The target was the DNA polymerase beta domain protein region from the TACK group.

Target sequence: MGEKTFEKSWARVVEEVVRRISAKFPQIEAVVVFGSWSRGRGGEWSDIDILIVVDEAEKYGVLERFAIATELGVRGTDIFIYSYREVESMAKKGNPLVLSALIEGIKIISSERIERLSRDIAKLYTRTRRMWKRLDSP

Starting minibinder: MISNEEAIKLLRAFLNKMKKFYSDEDDFYDLVSYIVDSFIEELGVDKEEAKEEADKFMEEFKEYLKQ

Backbone model:
């Protein structure tokens, strides 16, 4: 039973993505696959969403990273590259991409501080269908 | 380093990839505003043209939310 489509086919895709991105951004701290459950409404494949956390990303502007990721990416993937500091800030501000990744994502690679951030953020937010809501607690 | 036309295409491509994670117009507007400011600073895109594209995308996003 344990063989799911995402365990086999997307694992190889993610491995290739990581290989390509590592050549440009060494020292990847985390690789998180997320967004897969968003496909429930249509018959079309959704791209595999991948968050890559690497501090060297700060050498480039956000749009530059997106362009690099698009050139290096594998067909069928959406790749988002941020530093830890950026991920932390985005999570604390309730950014829905980062919340989806940290709270619901599958962490293929993860650092201790990403695990800690994920646990802390999960205490502050809950999902209602497609919307994240901040729980009562600054 | 890229033409203004190419910069606008990059902006739209990025926002298209991001919109699927958003369901709140105000949250998405905050993202769009941040990216537009980055465009002006990083790529030298004309402020009025960037704002114009942002407004167009916000209308597209509102329509996207209905689907």
């Amino acid at each position: 039973m344990g063989e799911k489509t995402f365990e086999k086919s997307w694992a190889r895709v993610v491995e290739e993505v990581v290989r390509r991105i590592s050549a440009k951004f060494p020292q990847i701290e985390a690789v998180v696959v997320f967004g897969s459950w968003s496909r429930g409404r249509g018959g079309e494949w959704s791209d595999i969403d991948i968050l890559i956390v690497v501090d060297e990303a700060e050498k480039y502007g956000v749009l530059e990273r997106f362009a690099i990721a698009t050139e290096l990416g594998v067909r069928g993937t959406d790749i988002f590259i941020y530093s830890y500091r950026e991920v932390e800030s985005m999570a604390k501000k309730g950014n829905p991409l980062v919340l989806s990744a940290l709270i619901e994502g599958i962490k293929i690679i993860s650092s201790e501080r990403i695990e800690r951030l994920s646990r802390d953020i999960a205490k502050l937010y809950t999902r209602t269908r497609r919307m994240w809501k901040r729980l009562d607690s600054p | 380093m890229i033409s203004n036309e190419e910069a606008i295409k990059l902006l739209r491509a990025f926002l298209n990839k991001m919109k699927k994670f958003y369901s709140d117009e105000d949250d998405f507007y905050d993202l769009v505003s941040y990216i537009v400011d980055s465009f002006i600073e990083e790529l030298g895109v004309d402020k009025e043209e960037a704002k114009e594209e942002a407004d167009k995308f916000m209308e597209e996003f509102k329509e996207y939310l209905k689907q």

All structures and effects on binding were computational predictions, not measurements.

## Variant 1: A13G/Y34I/Q67H

The A13G/Y34I/Q67H variant was predicted to bind less well than the starting design. In the binder's first helix, A13 had rested against target F66, which glycine only grazed. I34 gave up the tyrosine's faint contact with target V62, and position 67 remained off the interface. Binder K17 also lost its salt bridge to target D47. The starting design remained the working design.

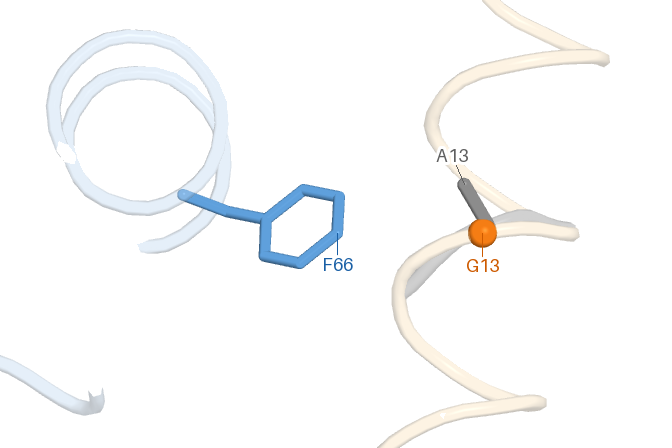
A13G beside target F66, with the old side chain in gray, the new one in orange and target residues in blue. Each close-up shows one of several predicted models, with close polar atoms joined by dashes; the discussion ignores those that don't recur across predictions.

## Variant 2: F14Q/Y22W

Upon F14Q/Y22W, the complex was predicted to form more readily. In the first helix, Q14 relinquished the phenylalanine's contacts with target V62 and L63, kept F66 and hydrogen-bonded to T70. In the following loop, W22 traded the tyrosine's hydrogen bond to target N95 for broader packing across N95, P96 and L97, and its backbone bonded to R130. Either edit could have contributed, and both entered the working design.

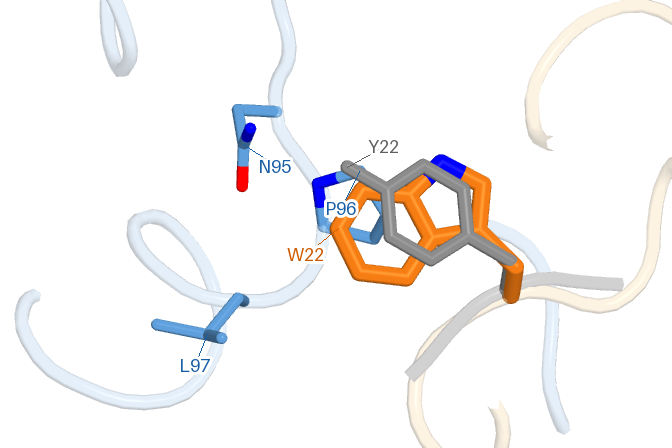
Y22W with target N95, P96 and L97.

## Variant 3: L10V/Q14A/E42D

Predicted engagement by the L10V/Q14A/E42D variant waned. All three side chains became shorter: V10 no longer reached target A67, A14 could not hydrogen-bond to T70, and D42, in the second helix, lost the glutamate's bonds to the target backbone at V62 and L63. The cost could not be assigned to one edit.

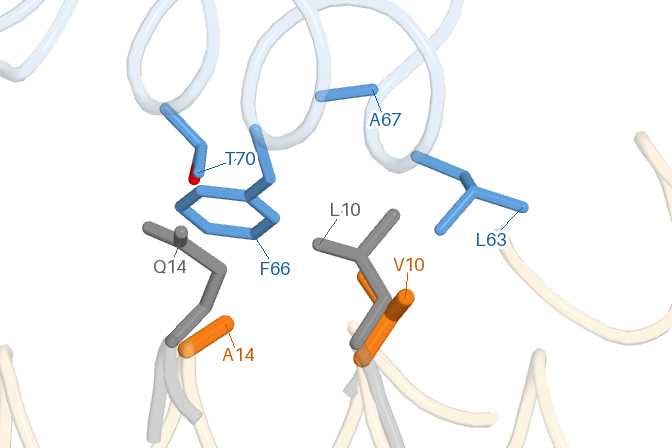
L10V and Q14A with target L63, F66, A67 and T70.

## Variant 4: Y64F

The Y64F variant's predicted binding paralleled that of the working design. In the third helix, Y64 had only brushed target R130. Phenylalanine lay more fully against it, but binder S23 lost its hydrogen bond to the R130 backbone. The hydroxyl appeared dispensable, and the edit was not kept.

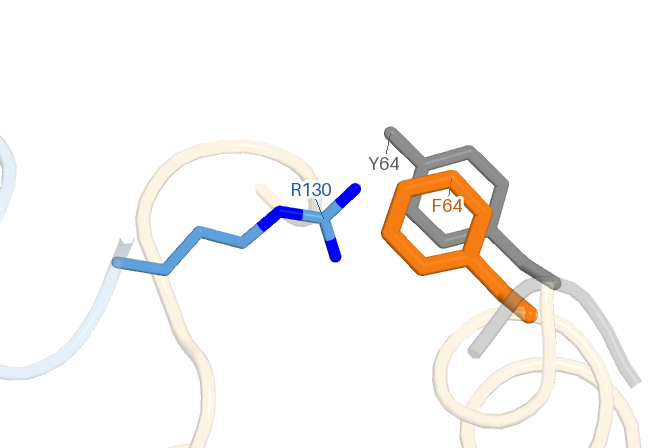
Y64F with target R130.

## Variant 5: S38A

Upon S38A, the modelled complex formed about as readily. Serine and alanine at this second-helix position both touched target V62, a nonpolar side chain that offers a hydroxyl no partner. The working design was unchanged.

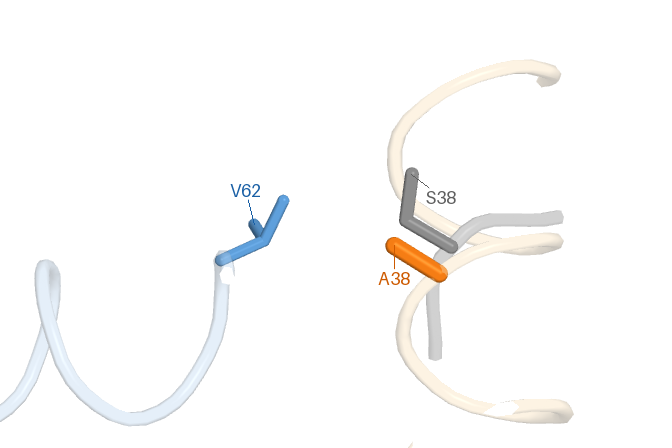
S38A with target V62.

## Variant 6: Q14V/W22Y

Predicted engagement by the Q14V/W22Y variant waned sharply, and the binder could not be placed reliably. Valine cannot make the glutamine's hydrogen bond to target T70, and tyrosine offers less surface to N95, P96 and L97. Both were plausible costs, though neither was isolated.

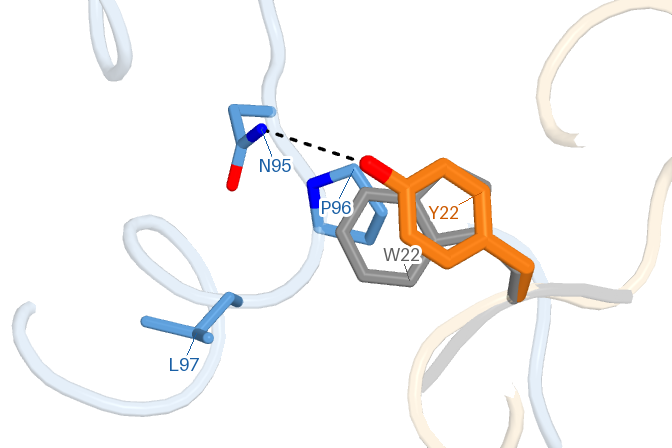
W22Y with target N95, P96 and L97.

## Variant 7: Q14H

The Q14H variant was predicted to underperform the working design. Histidine preserved the contact with target F66 but not the hydrogen bond to T70. This single edit suggested that the flexible glutamine amide suited the site better than a polar ring.

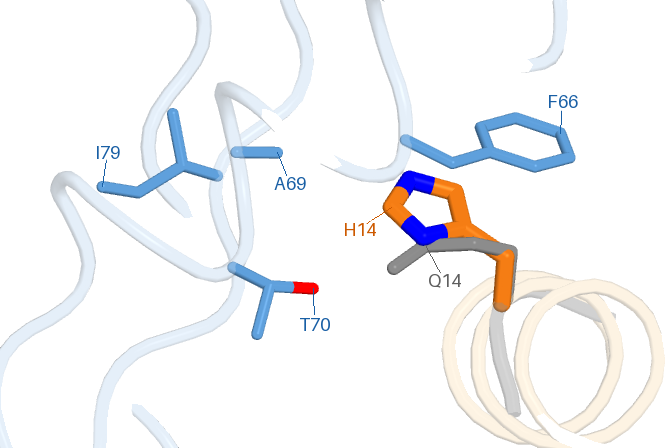
Q14H with target F66, A69, T70 and I79.

## Variant 8: F21V/S23A/E42P

Upon F21V/S23A/E42P, the complex was predicted to form far less readily, with no dependable binding arrangement. Binder F21 had nestled among target F34, D49, F80, P96, L97 and S100, a space valine would probably underfill. Alanine removed the hydroxyl that bonded to the target R130 backbone, while proline removed the E42 carboxylate and may have distorted the second helix.

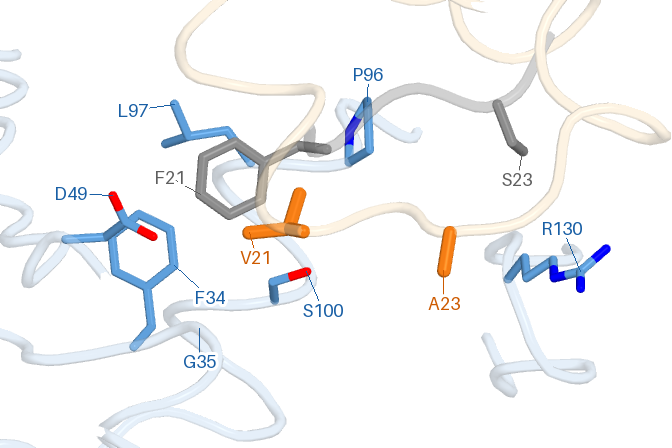
F21V and S23A with target F34, G35, D49, P96, L97, S100 and R130.

## Variant 9: Y64D

Computed engagement by the Y64D variant fell steeply. Aspartate made no lasting contact with target R130 despite its opposite charge, and binder L10 lost touch with target F66. Because phenylalanine had been tolerated, the ring probably mattered, perhaps also for the binder's own fold.

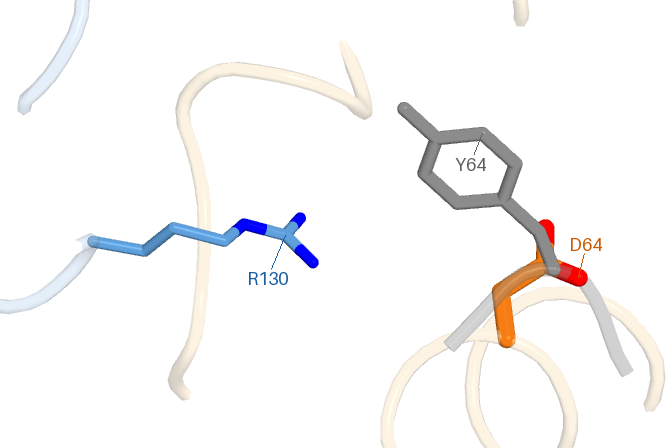
Y64D with target R130.

## Variant 10: L65F

The L65F variant's predicted binding fell far short of the working design's. Leucine, in the third helix, had skimmed target R130, whereas phenylalanine sat against it. The contacts did not explain the loss.

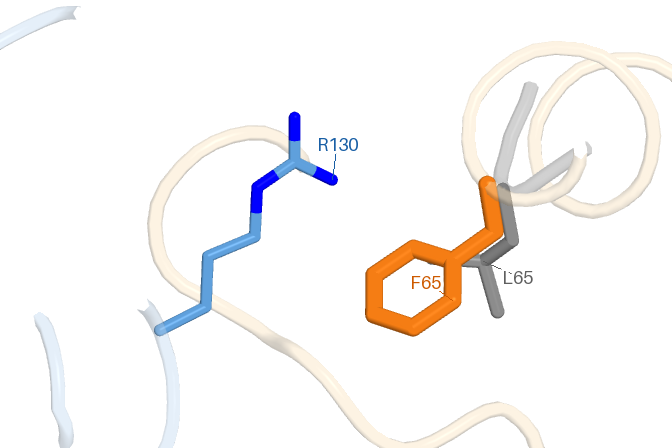
L65F with target R130.

## Variant 11: Q14L/F21V

Upon Q14L/F21V, the modelled complex formed much less readily, and its geometry was uncertain. Leucine lacked the amide that had bonded to target T70, and valine again withdrew the ring from the pocket around target F34, F80 and L97. The separate effects remained unresolved.

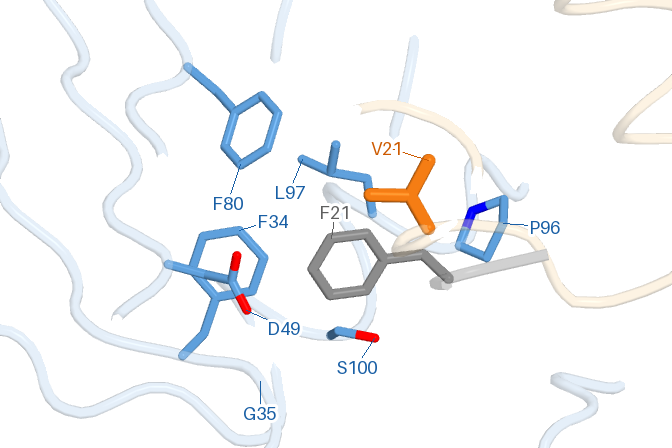
F21V, laid onto the earlier design's pose, with target F34, G35, D49, F80, P96, L97 and S100.

## Variant 12: I2W/L10Y

Predicted engagement by the I2W/L10Y variant persisted essentially unchanged. Near the N-terminus, W2 lost the isoleucine's marginal contact with target L63. Y10 retained target F66 but not L63 or A67, and binder M18 shifted from target L97 toward F66. The added bulk brought no net benefit, and neither edit was kept.

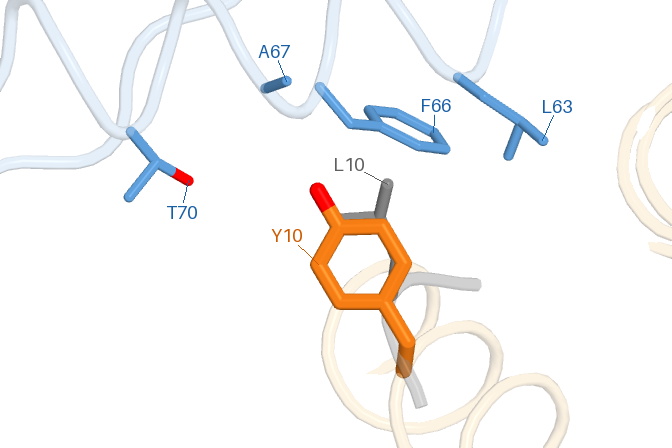
L10Y with target L63, F66, A67 and T70.

## Variant 13: I2N/W22F/F39Y

The I2N/W22F/F39Y variant was predicted to bind far more weakly than the working design and had no well-defined placement. I2 had been peripheral. Phenylalanine shrank the ring that covered target N95, P96 and L97, and F39Y added a hydroxyl to a second-helix residue facing the nonpolar target L63 and F66. Either of these last two edits might have been costly.

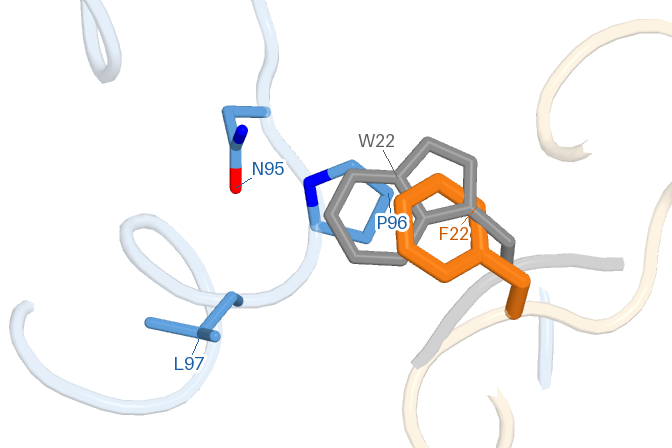
W22F with target N95, P96 and L97.

## Variant 14: M18Y

Upon M18Y, the complex was predicted to form more readily. Methionine, in the first helix, had contacted target F80 and L97; tyrosine kept both and also reached F66. A broad ring apparently suited this aromatic surface, even though binder L10 lost target F66 and binder E42 lost its contacts with G61 and the V62 backbone. M18Y joined the working design.

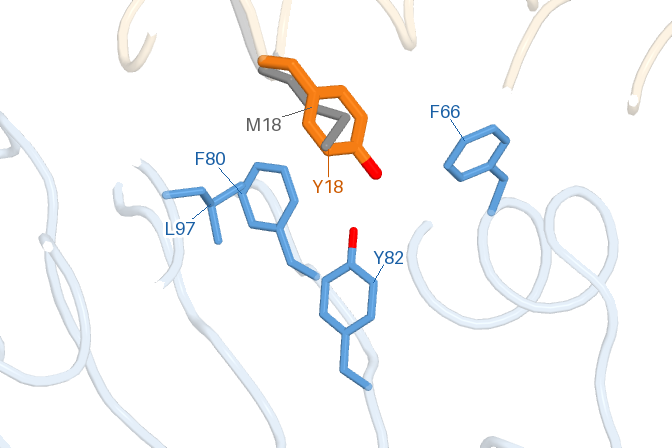
M18Y with target F66, F80, Y82 and L97.

## Variant 15: S38A/E42D/E49D

Predicted engagement by the S38A/E42D/E49D variant intensified. Binder position 38 moved from target V62 to L63, D42 touched L63 as the glutamate had, and binder position 49, in the third helix, stayed off the interface. These small changes did not account for the gain, and S38A alone had been neutral in an earlier background. All three edits were carried forward.

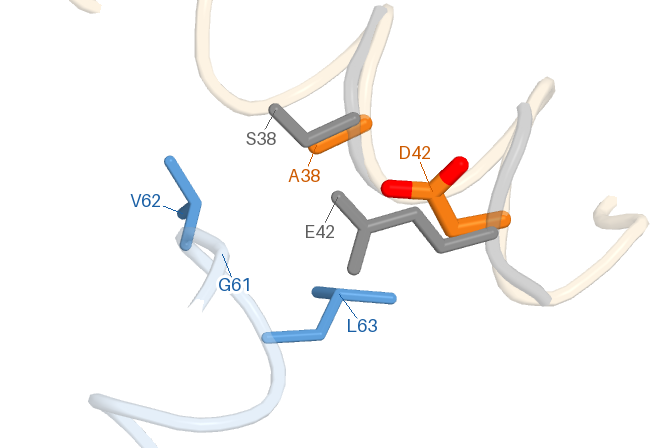
S38A and E42D with target G61, V62 and L63.

## Variant 16: M1P/Y64F

The M1P/Y64F variant's expected binding matched the working design's. Position 1 made no sustained contact in either form. Y64 had by now acquired a hydrogen bond to target R130; phenylalanine gave this up but stayed against the arginine, and binder S23 reached target M131. The hydroxyl again seemed optional, and neither edit was adopted.

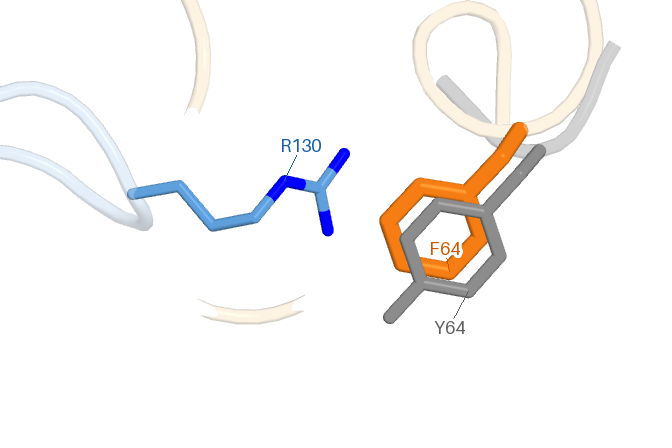
Y64F with target R130.

## Variant 17: Y18L/W22Y/A38S

Upon Y18L/W22Y/A38S, the modelled complex formed far less readily. L18 held target F80 but lost F66 and L97. Y22 regained the hydrogen bond to target N95, and its backbone bonded to R130, but it no longer covered L97. S38 only skirted target V62 and L63. Reduced nonpolar coverage, particularly of L97, was a likely cause.

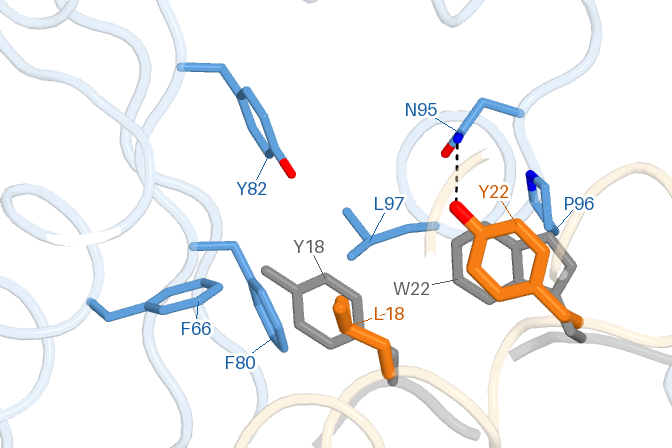
W22Y and Y18L with target F66, F80, Y82, N95, P96 and L97.

## Variant 18: Y18V/F21Q

Predicted engagement by the Y18V/F21Q variant dropped markedly, and no reliable complex emerged. The edits removed neighboring binder rings that had shared target F80 and L97. A short valine and a polar glutamine were probably poor substitutes on this hydrophobic surface.

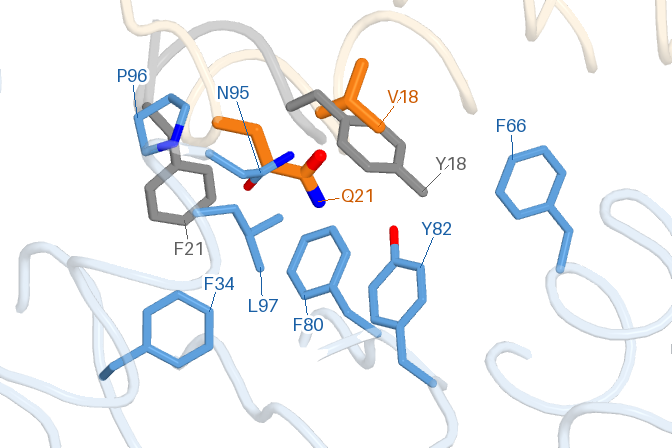
F21Q and Y18V, laid onto the earlier design's pose, with target F34, F66, F80, Y82, N95, P96 and L97.

## Final design and the target's preferences

The best design was variant 15, which carried F14Q/M18Y/Y22W/S38A/E42D/E49D. Its predicted binding far exceeded that of the starting design, and its interface was modelled with confidence.

Final sequence: MISNEEAIKLLRAQLNKYKKFWSDEDDFYDLVSYIVDAFIEDLGVDKEDAKEEADKFMEEFKEYLKQ

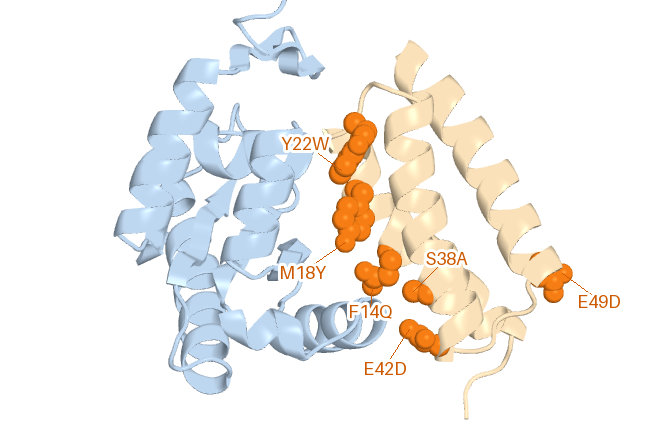
The final complex, with the target in pale blue, the binder in pale orange and side chains that differ from the start as orange spheres.

The predictions favored a cluster of large aromatic binder residues: Y18 across target F66, F80 and L97, F21 against F34, D49, F80 and L97, and W22 over N95, P96 and L97. Only Y18 was supported by a single edit, but every variant that shrank one of these rings fared much worse.

Glutamine was the preferred residue at binder position 14, beside target F66, although its hydrogen bond to T70 was absent from the final model. Binder K17 lay against target D78 and F80, and K20 formed a salt bridge with target D49; neither lysine was varied. In the second helix, binder Y34, I35, A38, F39, D42 and L43 gave a mostly nonpolar cover to target V62, L63 and F66. Near target R130, binder position 64 accepted either tyrosine or phenylalanine.

The predictions argued against smaller side chains at binder positions 18, 21 and 22, histidine at 14, aspartate at 64 and phenylalanine at 65.